# Substitutions in a nanobody against Listeria PgdA

The target is the NodB homology domain of peptidoglycan-N-acetylglucosamine deacetylase PgdA from Listeria monocytogenes serotype 1/2a.

Target sequence: KRIALTFDDGPSSSVTPGVLDTLKRHNVKATFFVLGSSVIQNPGLVKRELEEGHQVGSHSWDHPQLTKQSTQEVYNQILKTQKAVFDQTGYFPTTMRPPYGAVNKQVAEEIGLPIIQWSVDTEDWKYRNAGIVTKKVLAGATDGAIVLMHDIHKTTAASLDTTLTKLKSQGYEFV

Starting nanobody, numbered sequentially rather than by an antibody scheme: EVQLLESGGGEVQPGGSLRLSCAASGFDISEALSSWYRQAPGKQREWVSVINSSGRINYAESVKGRFTISRDNAKNTLYLQMSSLRAEDTAVYYCTSLVELDGNSDDYALYWGQGTLVTVKP

Folding the sequences together gives this model.
């Protein structure tokens, strides 16, 4: 069984290092959909994500609802973030997750990258509770699940050790 | 007035080569992050290659080893040398440049060319 753990809105200097430390202890790889503004404000963290074997995609520059933006604003949101990651790391992100998951046909064409949504929403941003995050991940876990979390909440980081332990005991591989 | 003007497209046999050019005016290409994208009929536009102001380069996996991006700062021109062309490389190729605006280090302008068609005969 395979599961993908994904983290939006980072990097965060106060939270992302702890997420990375825990993933490393468990020898688990994940995907980070980063905000370009956060990449600039927290240099070095995306490079660490890549060096430790994780995938990195774009989550726009500063998290607007892209379906409410002009074509030029969408282009800027995508390219500025790609540039920020590329300049720091040499990696040019080729996937993206739209803020709020909001996309239509026009915006998808303007983005011009594969769009990655999710199948399990932990609502970690809403509940801010490590036990609830773990419970929601486990309840939604199935072969091929894509889990949405945010590496800007300490409660998400706190949930991760238990979540990884329980997923491993259930025979999941992390992709 | 800013312009990006692609040229060099055409028809070629499988295994052939083409060199695409993108002439920039109105800004200094040496200071930009510049890319090539392509779009085949009925397909989503896809990134091909990128070069930034420091000269750092990367490529999509589908073109690595076959395509080479470069620029000539004296001519203000971006290039894409394509070799070992295949039928799946048939597309309209676009150049782009992302340029930092004076006075605001986080303000950028994005420019697109009109595209040049590359057709690789089956």
């Amino acid at each position: 069984k395979r599961i993908a753990l994904t983290f939006d809105d980072g990097p965060s200097s106060s939270v992302t290092p702890g997420v990375l430390d825990t993933l490393k202890r468990h020898n688990v790889k994940a995907t980070f959909f980063v905000l370009g503004s956060s990449v600039i404000q927290n240099p070095g963290l995306v490079k660490r994500e890549l060096e430790e074997g994780h995938q990195v995609g774009s989550h726009s520059w500063d998290h607007p609802q892209l379906t409410k933006q002009s074509t030029q604003e969408v282009y800027n949101q995508i390219l500025k973030t790609q540039k920020a990651v590329f300049d720091q790391t040499g990696y040019f992100p080729t996937t993206m997750r739209p803020p709020y998951g909001a996309v239509n046909k026009q915006v998808a064409e303007e983005i011009g990258l594969p769009i990655i949504q999710w199948s399990v929403d932990t609502e970690d941003w809403k509940y801010r509770n490590a036990g609830i995050v773990t419970k929601k991940v486990l309840a939604g876990a199935t072969d091929g699940a894509i889990v949405l979390m945010h590496d800007i909440h300490k409660t998400t980081a706190a949930s991760l050790d238990t979540t990884l332990t329980k997923l491993k005991s259930q025979g999941y591989e992390f992709v | 007035e800013v312009q990006l003007l692609e040229s060099g497209g055409g028809e070629v046999q499988p295994g052939g080569s083409l060199r695409l050019s993108c002439a920039a005016s109105g800004f200094d290409i040496s200071e930009a992050l510049s890319s090539w994208y392509r779009q085949a009929p009925g397909k989503q536009r896809e990134w091909v290659s990128v070069i930034n102001s420091s000269g750092r380069i990367n490529y999509a996996e589908s073109v690595k080893g076959r395509f080479t991006i470069s620029r000539d700062n004296a001519k203000n021109t971006l290039y894409l040398q394509m070799s070992s062309l295949r039928a799946e490389d048939t597309a309209v190729y676009y150049c782009t440049s992302l340029v930092e605006l004076d006075g605001n280090s986080d303000d950028y302008a994005l420019y697109w060319g009109q595209g040049t068609l590359v057709t690789v005969k089956p």

All structures and binding effects here are computed, and none has been measured.

## Round 1

V50I enlarges the binder's Val50, a CDR2 residue resting against target Phe86 and Phe92. The resulting complex is predicted to be far looser than the starting one. No reliable binding pose emerges, which suggests there is little room beside these rings for even one more carbon. Val50 stays.

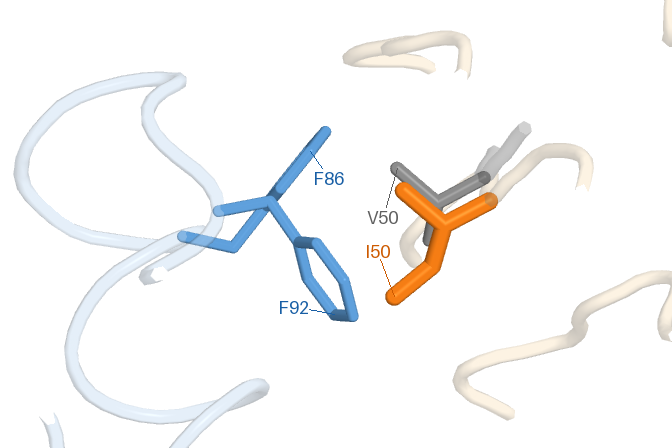
V50I beside target Phe86 and Phe92, with the old side chain in gray, the new one in orange and target residues in blue. In every panel, a dashed line is a polar contact in that particular model; some don't hold up in repeat predictions, and the text doesn't count them.

## Round 2

L33Q+S35W changes CDR1, where Leu33 lies against target Lys83 and Ser35 has no consistent partner on the target. Following these substitutions, predicted binding is badly impaired, and both are dropped. The binder cannot be placed with confidence. Losing a nonpolar contact or forcing in a bulky tryptophan could each be responsible.

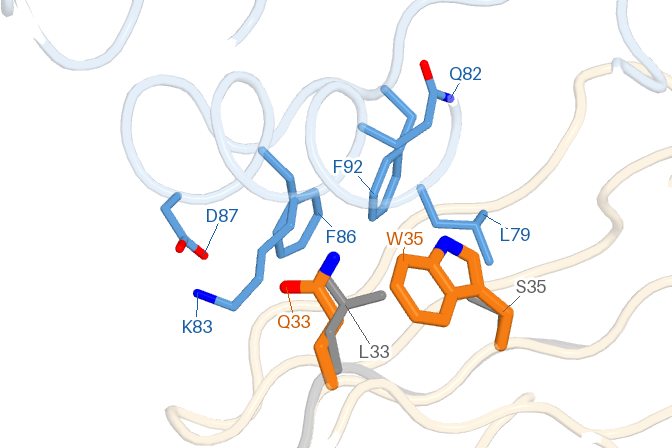
L33Q+S35W with target residues including Leu79, Lys83 and Phe86.

## Round 3

L110N puts an amide in CDR3, where Leu110 touches Tyr75 and Leu79 on a target helix. If we introduce it, we see tighter predicted binding, making this the best design so far. Asn110 keeps both contacts and adds a hydrogen bond to target Asn76. The benefit probably depends on that bond forming.

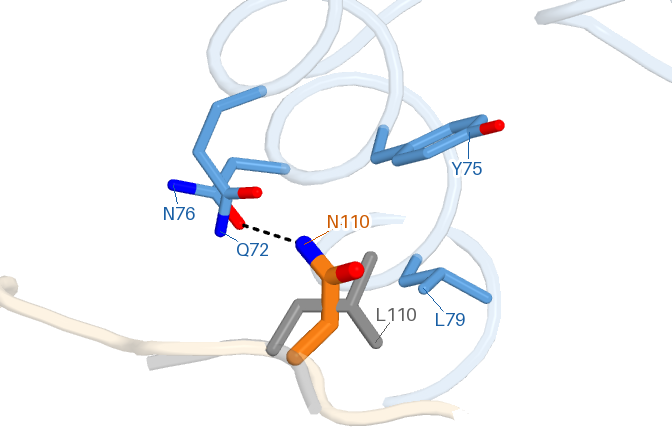
L110N with target Gln72, Tyr75, Asn76 and Leu79.

## Round 4

L33W+V50E replaces the binder's Leu33, which meets target Lys83, and its Val50, which meets target Phe86 and Phe92. Engineered into the best design so far, the pair greatly loosens modelled binding and is discarded. There is no dependable pose. Burying a carboxylate against phenylalanines is likely costly, though the large tryptophan may also interfere.

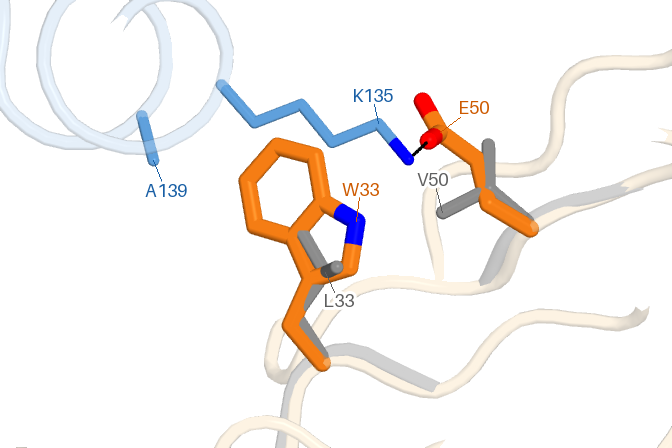
L33W+V50E with the old binder laid onto the new pose, showing target Lys135 and Ala139.

## Round 5

R56S+I57M alters CDR2. Arg56 touches target Phe86 and Gly90 and hydrogen-bonds to the target backbone at Phe86 and Asp87, while binder Ile57 only grazes Phe86. The complex is predicted to be about as tight as with the best design so far, so neither substitution is kept.

Ser56 retains just the Phe86 contact, and Met57 remains peripheral. Meanwhile, framework Gln44 gains a hydrogen bond to the backbone of target Ala108 and a contact with target Gly112, which may offset the losses.

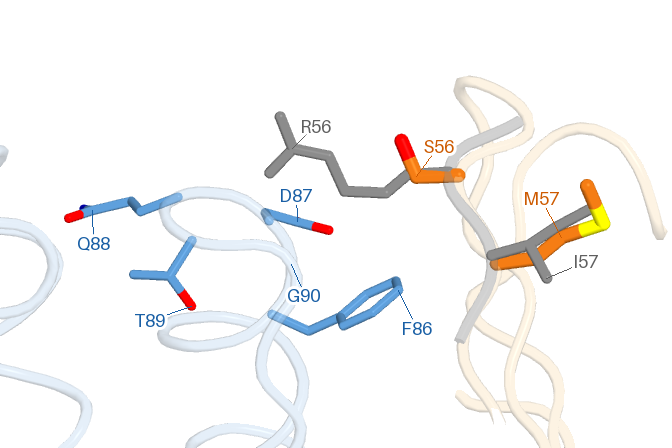
R56S+I57M beside the target stretch from Phe86 to Gly90.

## Round 6

V50F+N52L changes two CDR2 residues that touch target Phe86. Val50 also meets target Phe92, and Asn52 hydrogen-bonds to target Asp87. With both substitutions, the complex shows severely impaired computed binding, and the pair is set aside. No convincing pose is found. Phenylalanine may crowd the target's rings, and a leucine side chain cannot hydrogen-bond, but these effects are not separated.

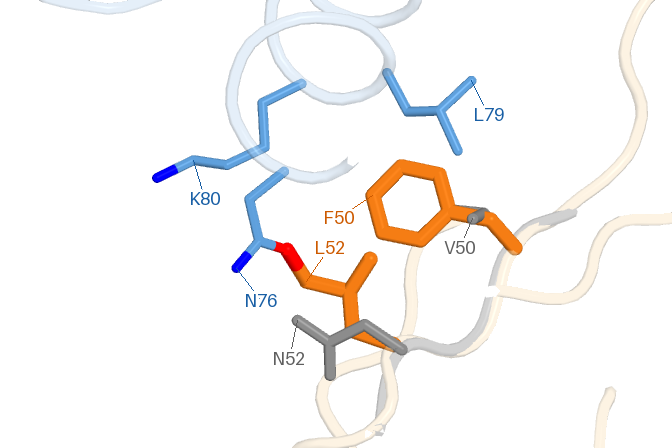
V50F+N52L with the old binder laid onto the new pose, showing target Asn76, Leu79 and Lys80.

## Round 7

L98F+N110L enlarges one CDR3 residue and returns another to its starting identity. At this point Leu98 contacts target Leu79 and Lys83, while Asn110 touches target Tyr75 and Leu79 and hydrogen-bonds to Asn76. If we introduce both, we get much tighter predicted binding, and this becomes the best design so far.

Phe98 lies across target Asn76, Leu79 and Lys80. Leu110 keeps the Tyr75 and Leu79 contacts without the hydrogen bond. Binder Leu33 also picks up target Phe86, and binder Trp47 picks up target Thr94. The ring plausibly covers the helix better than leucine does, although this comparison includes both substitutions.

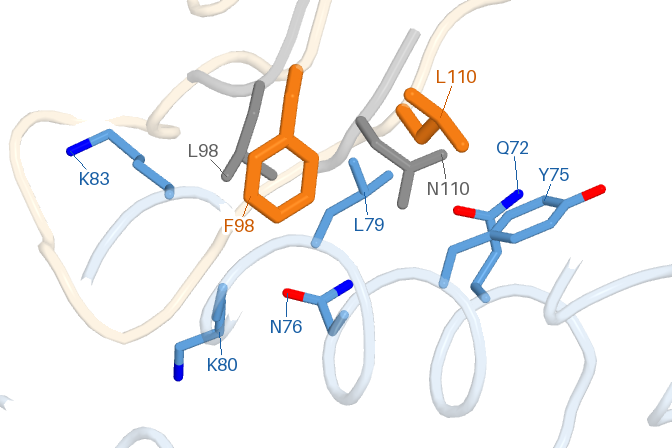
L98F+N110L with target residues including Tyr75, Asn76, Leu79 and Lys80.

## Round 8

D102S+L110Y changes CDR3 at Asp102, which makes no lasting target contact, and Leu110, which sits on target Tyr75 and Leu79. Built into the best design so far, the pair roughly preserves predicted binding and is not adopted.

Ser102 stays uninvolved, and Tyr110 keeps leucine's partners. Binder Asp106 gains a salt bridge to target Lys80, but binder Phe98 loses target Asn76, and binder Tyr108 loses its backbone hydrogen bond to Asn76 and its contact with target Lys83. These shifts may cancel out.

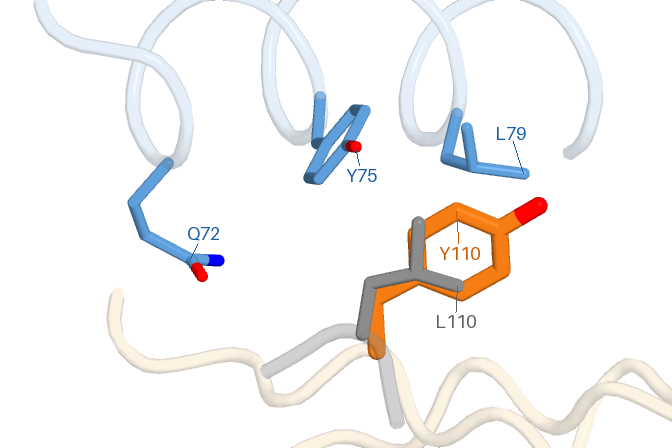
L110Y with target Gln72, Tyr75 and Leu79.

## Round 9

I57T places a smaller, more polar residue in CDR2, where Ile57 brushes target Phe86. The modelled complex is likely no tighter or looser than with the best design so far, so Ile57 stays. Thr57 makes the same marginal contact, which probably explains the tolerance. Binder Tyr108 loses touch with target Lys83 at no evident cost.

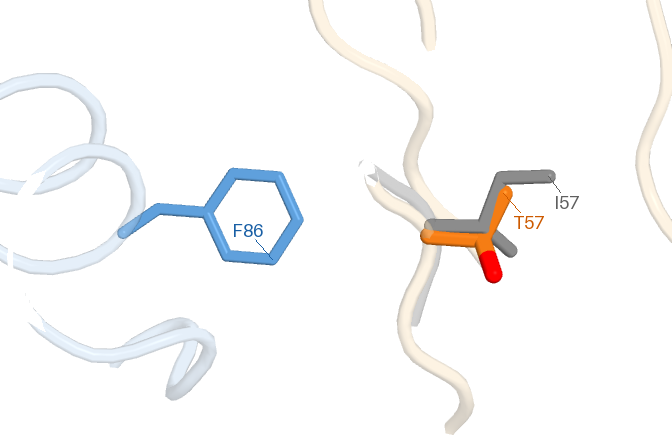
I57T beside target Phe86.

## Round 10

L110N again replaces the binder leucine lying on target Tyr75 and Leu79, now with Phe98 in the binder. Following this substitution, predicted binding is slightly impaired, and Leu110 is retained.

This time Asn110 contacts only Leu79 and makes no hydrogen bond to target Asn76, which may explain the reversal from round 3. Binder Phe98 trades target Asn76 for Lys83, binder Tyr108 loses its links to both, and binder Asp106 gains a salt bridge to target Lys80. Since undoing N110L costs so little, L98F appears to supply most of the gain in round 7.

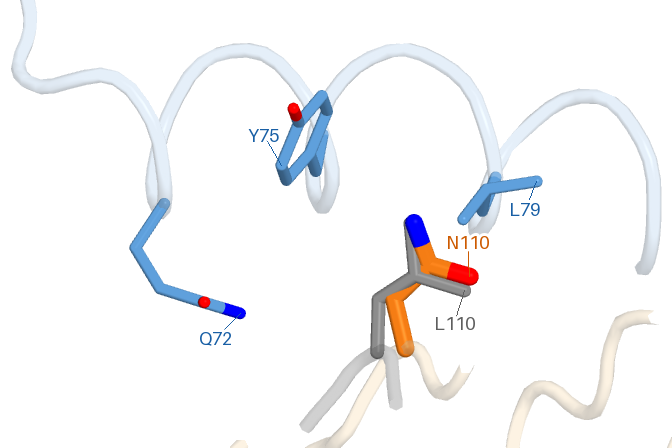
L110N with target Gln72, Tyr75 and Leu79.

## Round 11

I57F+L110I swaps the binder's Ile57, at the fringe of target Phe86, and its Leu110, on target Tyr75 and Leu79. If we make both substitutions, computed binding holds about steady, and neither is carried forward.

Phe57 still only skims Phe86, and Ile110 keeps both partners, suggesting that the exact nonpolar shape matters little there. Binder Phe98 gains target Lys83 and binder Asp106 forms a salt bridge with target Lys80, while binder Leu33 leaves Phe86.

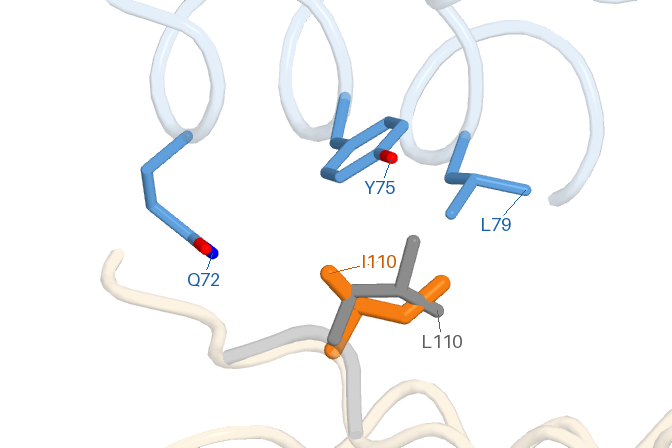
L110I with target Gln72, Tyr75 and Leu79.

## Round 12

Y108Q replaces the CDR3 tyrosine that leans on target Lys80 and Lys83 and hydrogen-bonds through its own backbone to target Asn76. Engineered into the best design so far, it sharply loosens predicted binding and is rejected.

Gln108 scarcely reaches any of those partners, and binder Leu33, Trp47 and Phe98 lose target Phe86, Thr94 and Asn76, respectively. New framework contacts, from Gln44 to target Ala108 and Glu109 and from Arg45 to target Tyr75, do not compensate. Glutamine may unsettle the loop's backbone attachment and shift the whole binder.

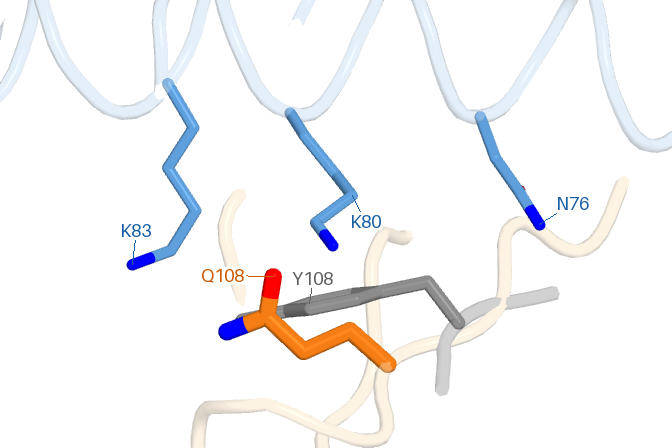
Y108Q with target Asn76, Lys80 and Lys83.

## Round 13

I57F+Y108S changes the binder's Ile57, which grazes target Phe86, and its Tyr108, which engages target Asn76, Lys80 and Lys83. The complex is expected to be about as tight as with the best design so far, which stays unchanged.

Phe57 remains marginal. Ser108 gives up the lysine contacts but, unlike glutamine, keeps the backbone hydrogen bond to Asn76. Binder Glu100 gains target Lys83, and the backbone of binder Leu110 bonds to target Gln72. Binder Leu33 and Trp47 lose contacts, and binder Arg56 loses its bond to the Phe86 backbone. Backbone placement at position 108 may therefore matter more than the ring, though serine is not tested alone.

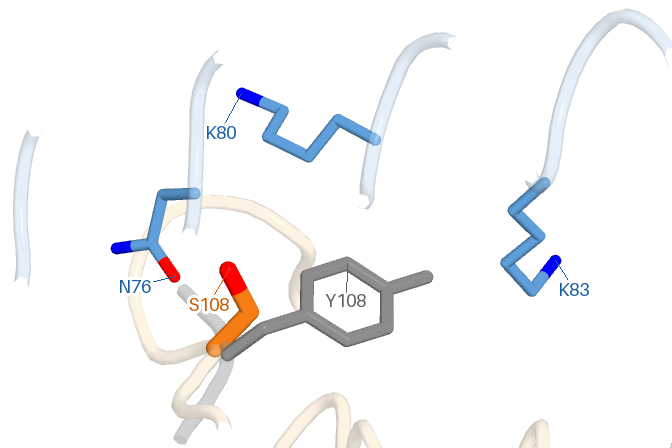
Y108S with target Asn76, Lys80 and Lys83.

## Round 14

L110Y, now by itself, replaces the binder leucine on target Tyr75 and Leu79. Afterward, the complex shows essentially unchanged predicted binding, so leucine stays.

Tyr110 holds the same partners, apparently with room for its ring. Binder Arg45 and Asp106 gain salt bridges to target Glu109 and Lys80, respectively. These may balance the loss of binder Arg56's bond to the target Phe86 backbone and of the links from binder Phe98 and Tyr108 to target Asn76.

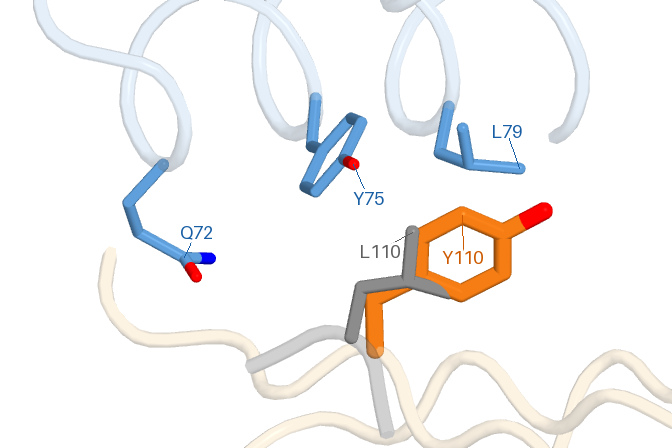
L110Y beside target Gln72, Tyr75 and Leu79.

## Round 15

N58G+S105T changes two loops. In CDR2, Asn58 touches target Phe86 and hydrogen-bonds to the backbone of target Gly90, while in CDR3, Ser105 just brushes target Lys80. If we introduce the pair, we see slightly tighter predicted binding, and both are kept.

Gly58 hardly reaches Phe86, Thr105 remains at the edge of Lys80, and binder Leu33 loses its Phe86 contact. The contacts do not explain the gain, and neither substitution can be credited alone.

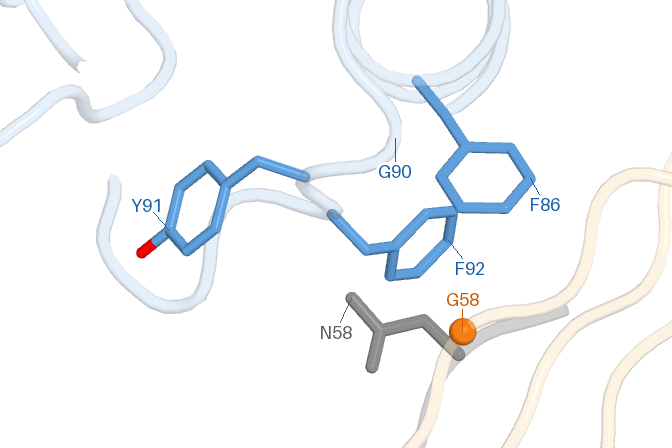
N58G with target Phe86, Gly90, Tyr91 and Phe92.

## The final design and what this target wants

The best design overall comes from round 15. It carries N58G+L98F+S105T and is predicted to bind far more tightly than the starting nanobody, with a confidently modelled interface.

Final sequence: EVQLLESGGGEVQPGGSLRLSCAASGFDISEALSSWYRQAPGKQREWVSVINSSGRIGYAESVKGRFTISRDNAKNTLYLQMSSLRAEDTAVYYCTSFVELDGNTDDYALYWGQGTLVTVKP

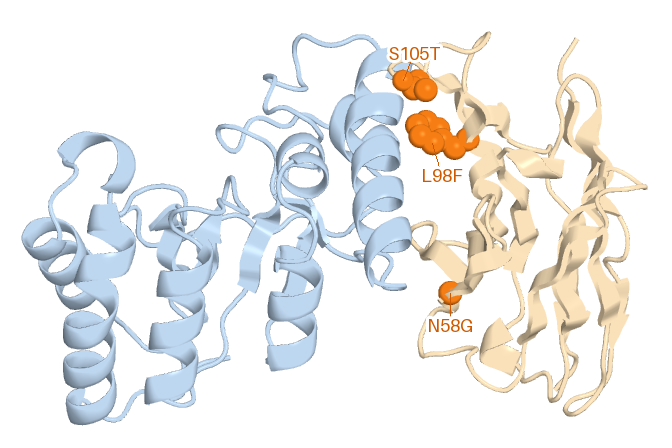
The final complex, with the target in pale blue, the binder in pale orange and side chains that differ from the start as orange spheres.

The predictions favor a CDR3 that covers the target helix around Tyr75, Asn76, Leu79 and Lys80, with phenylalanine at binder position 98 giving the clearest gain. Alongside Phe98, position 110 suits a sizeable side chain with nonpolar surface, such as leucine, isoleucine or tyrosine. Asparagine helps there only in the design where it bonds to target Asn76. The loop's backbone also seems important: in the final model, binder Tyr108 uses it to bond to target Gln72 and Asn76, and binder Asp106 to bond to target Lys80.

Around target Phe86 and Phe92, the predictions favor keeping the binder's small, nonpolar Val50. Nearby, binder Trp47 rests on Phe92, binder Asn52 bonds to target Asp87, and binder Leu33 covers target Lys83. Binder Arg56 bonds to the target backbone but appears replaceable, position 57 accepts varied side chains, and glycine is tolerated at 58.

The predictions argue most directly against isoleucine at binder position 50 and glutamine at 108. They also disfavor L33Q+S35W, L33W+V50E and V50F+N52L, although the blame within each pair is unresolved.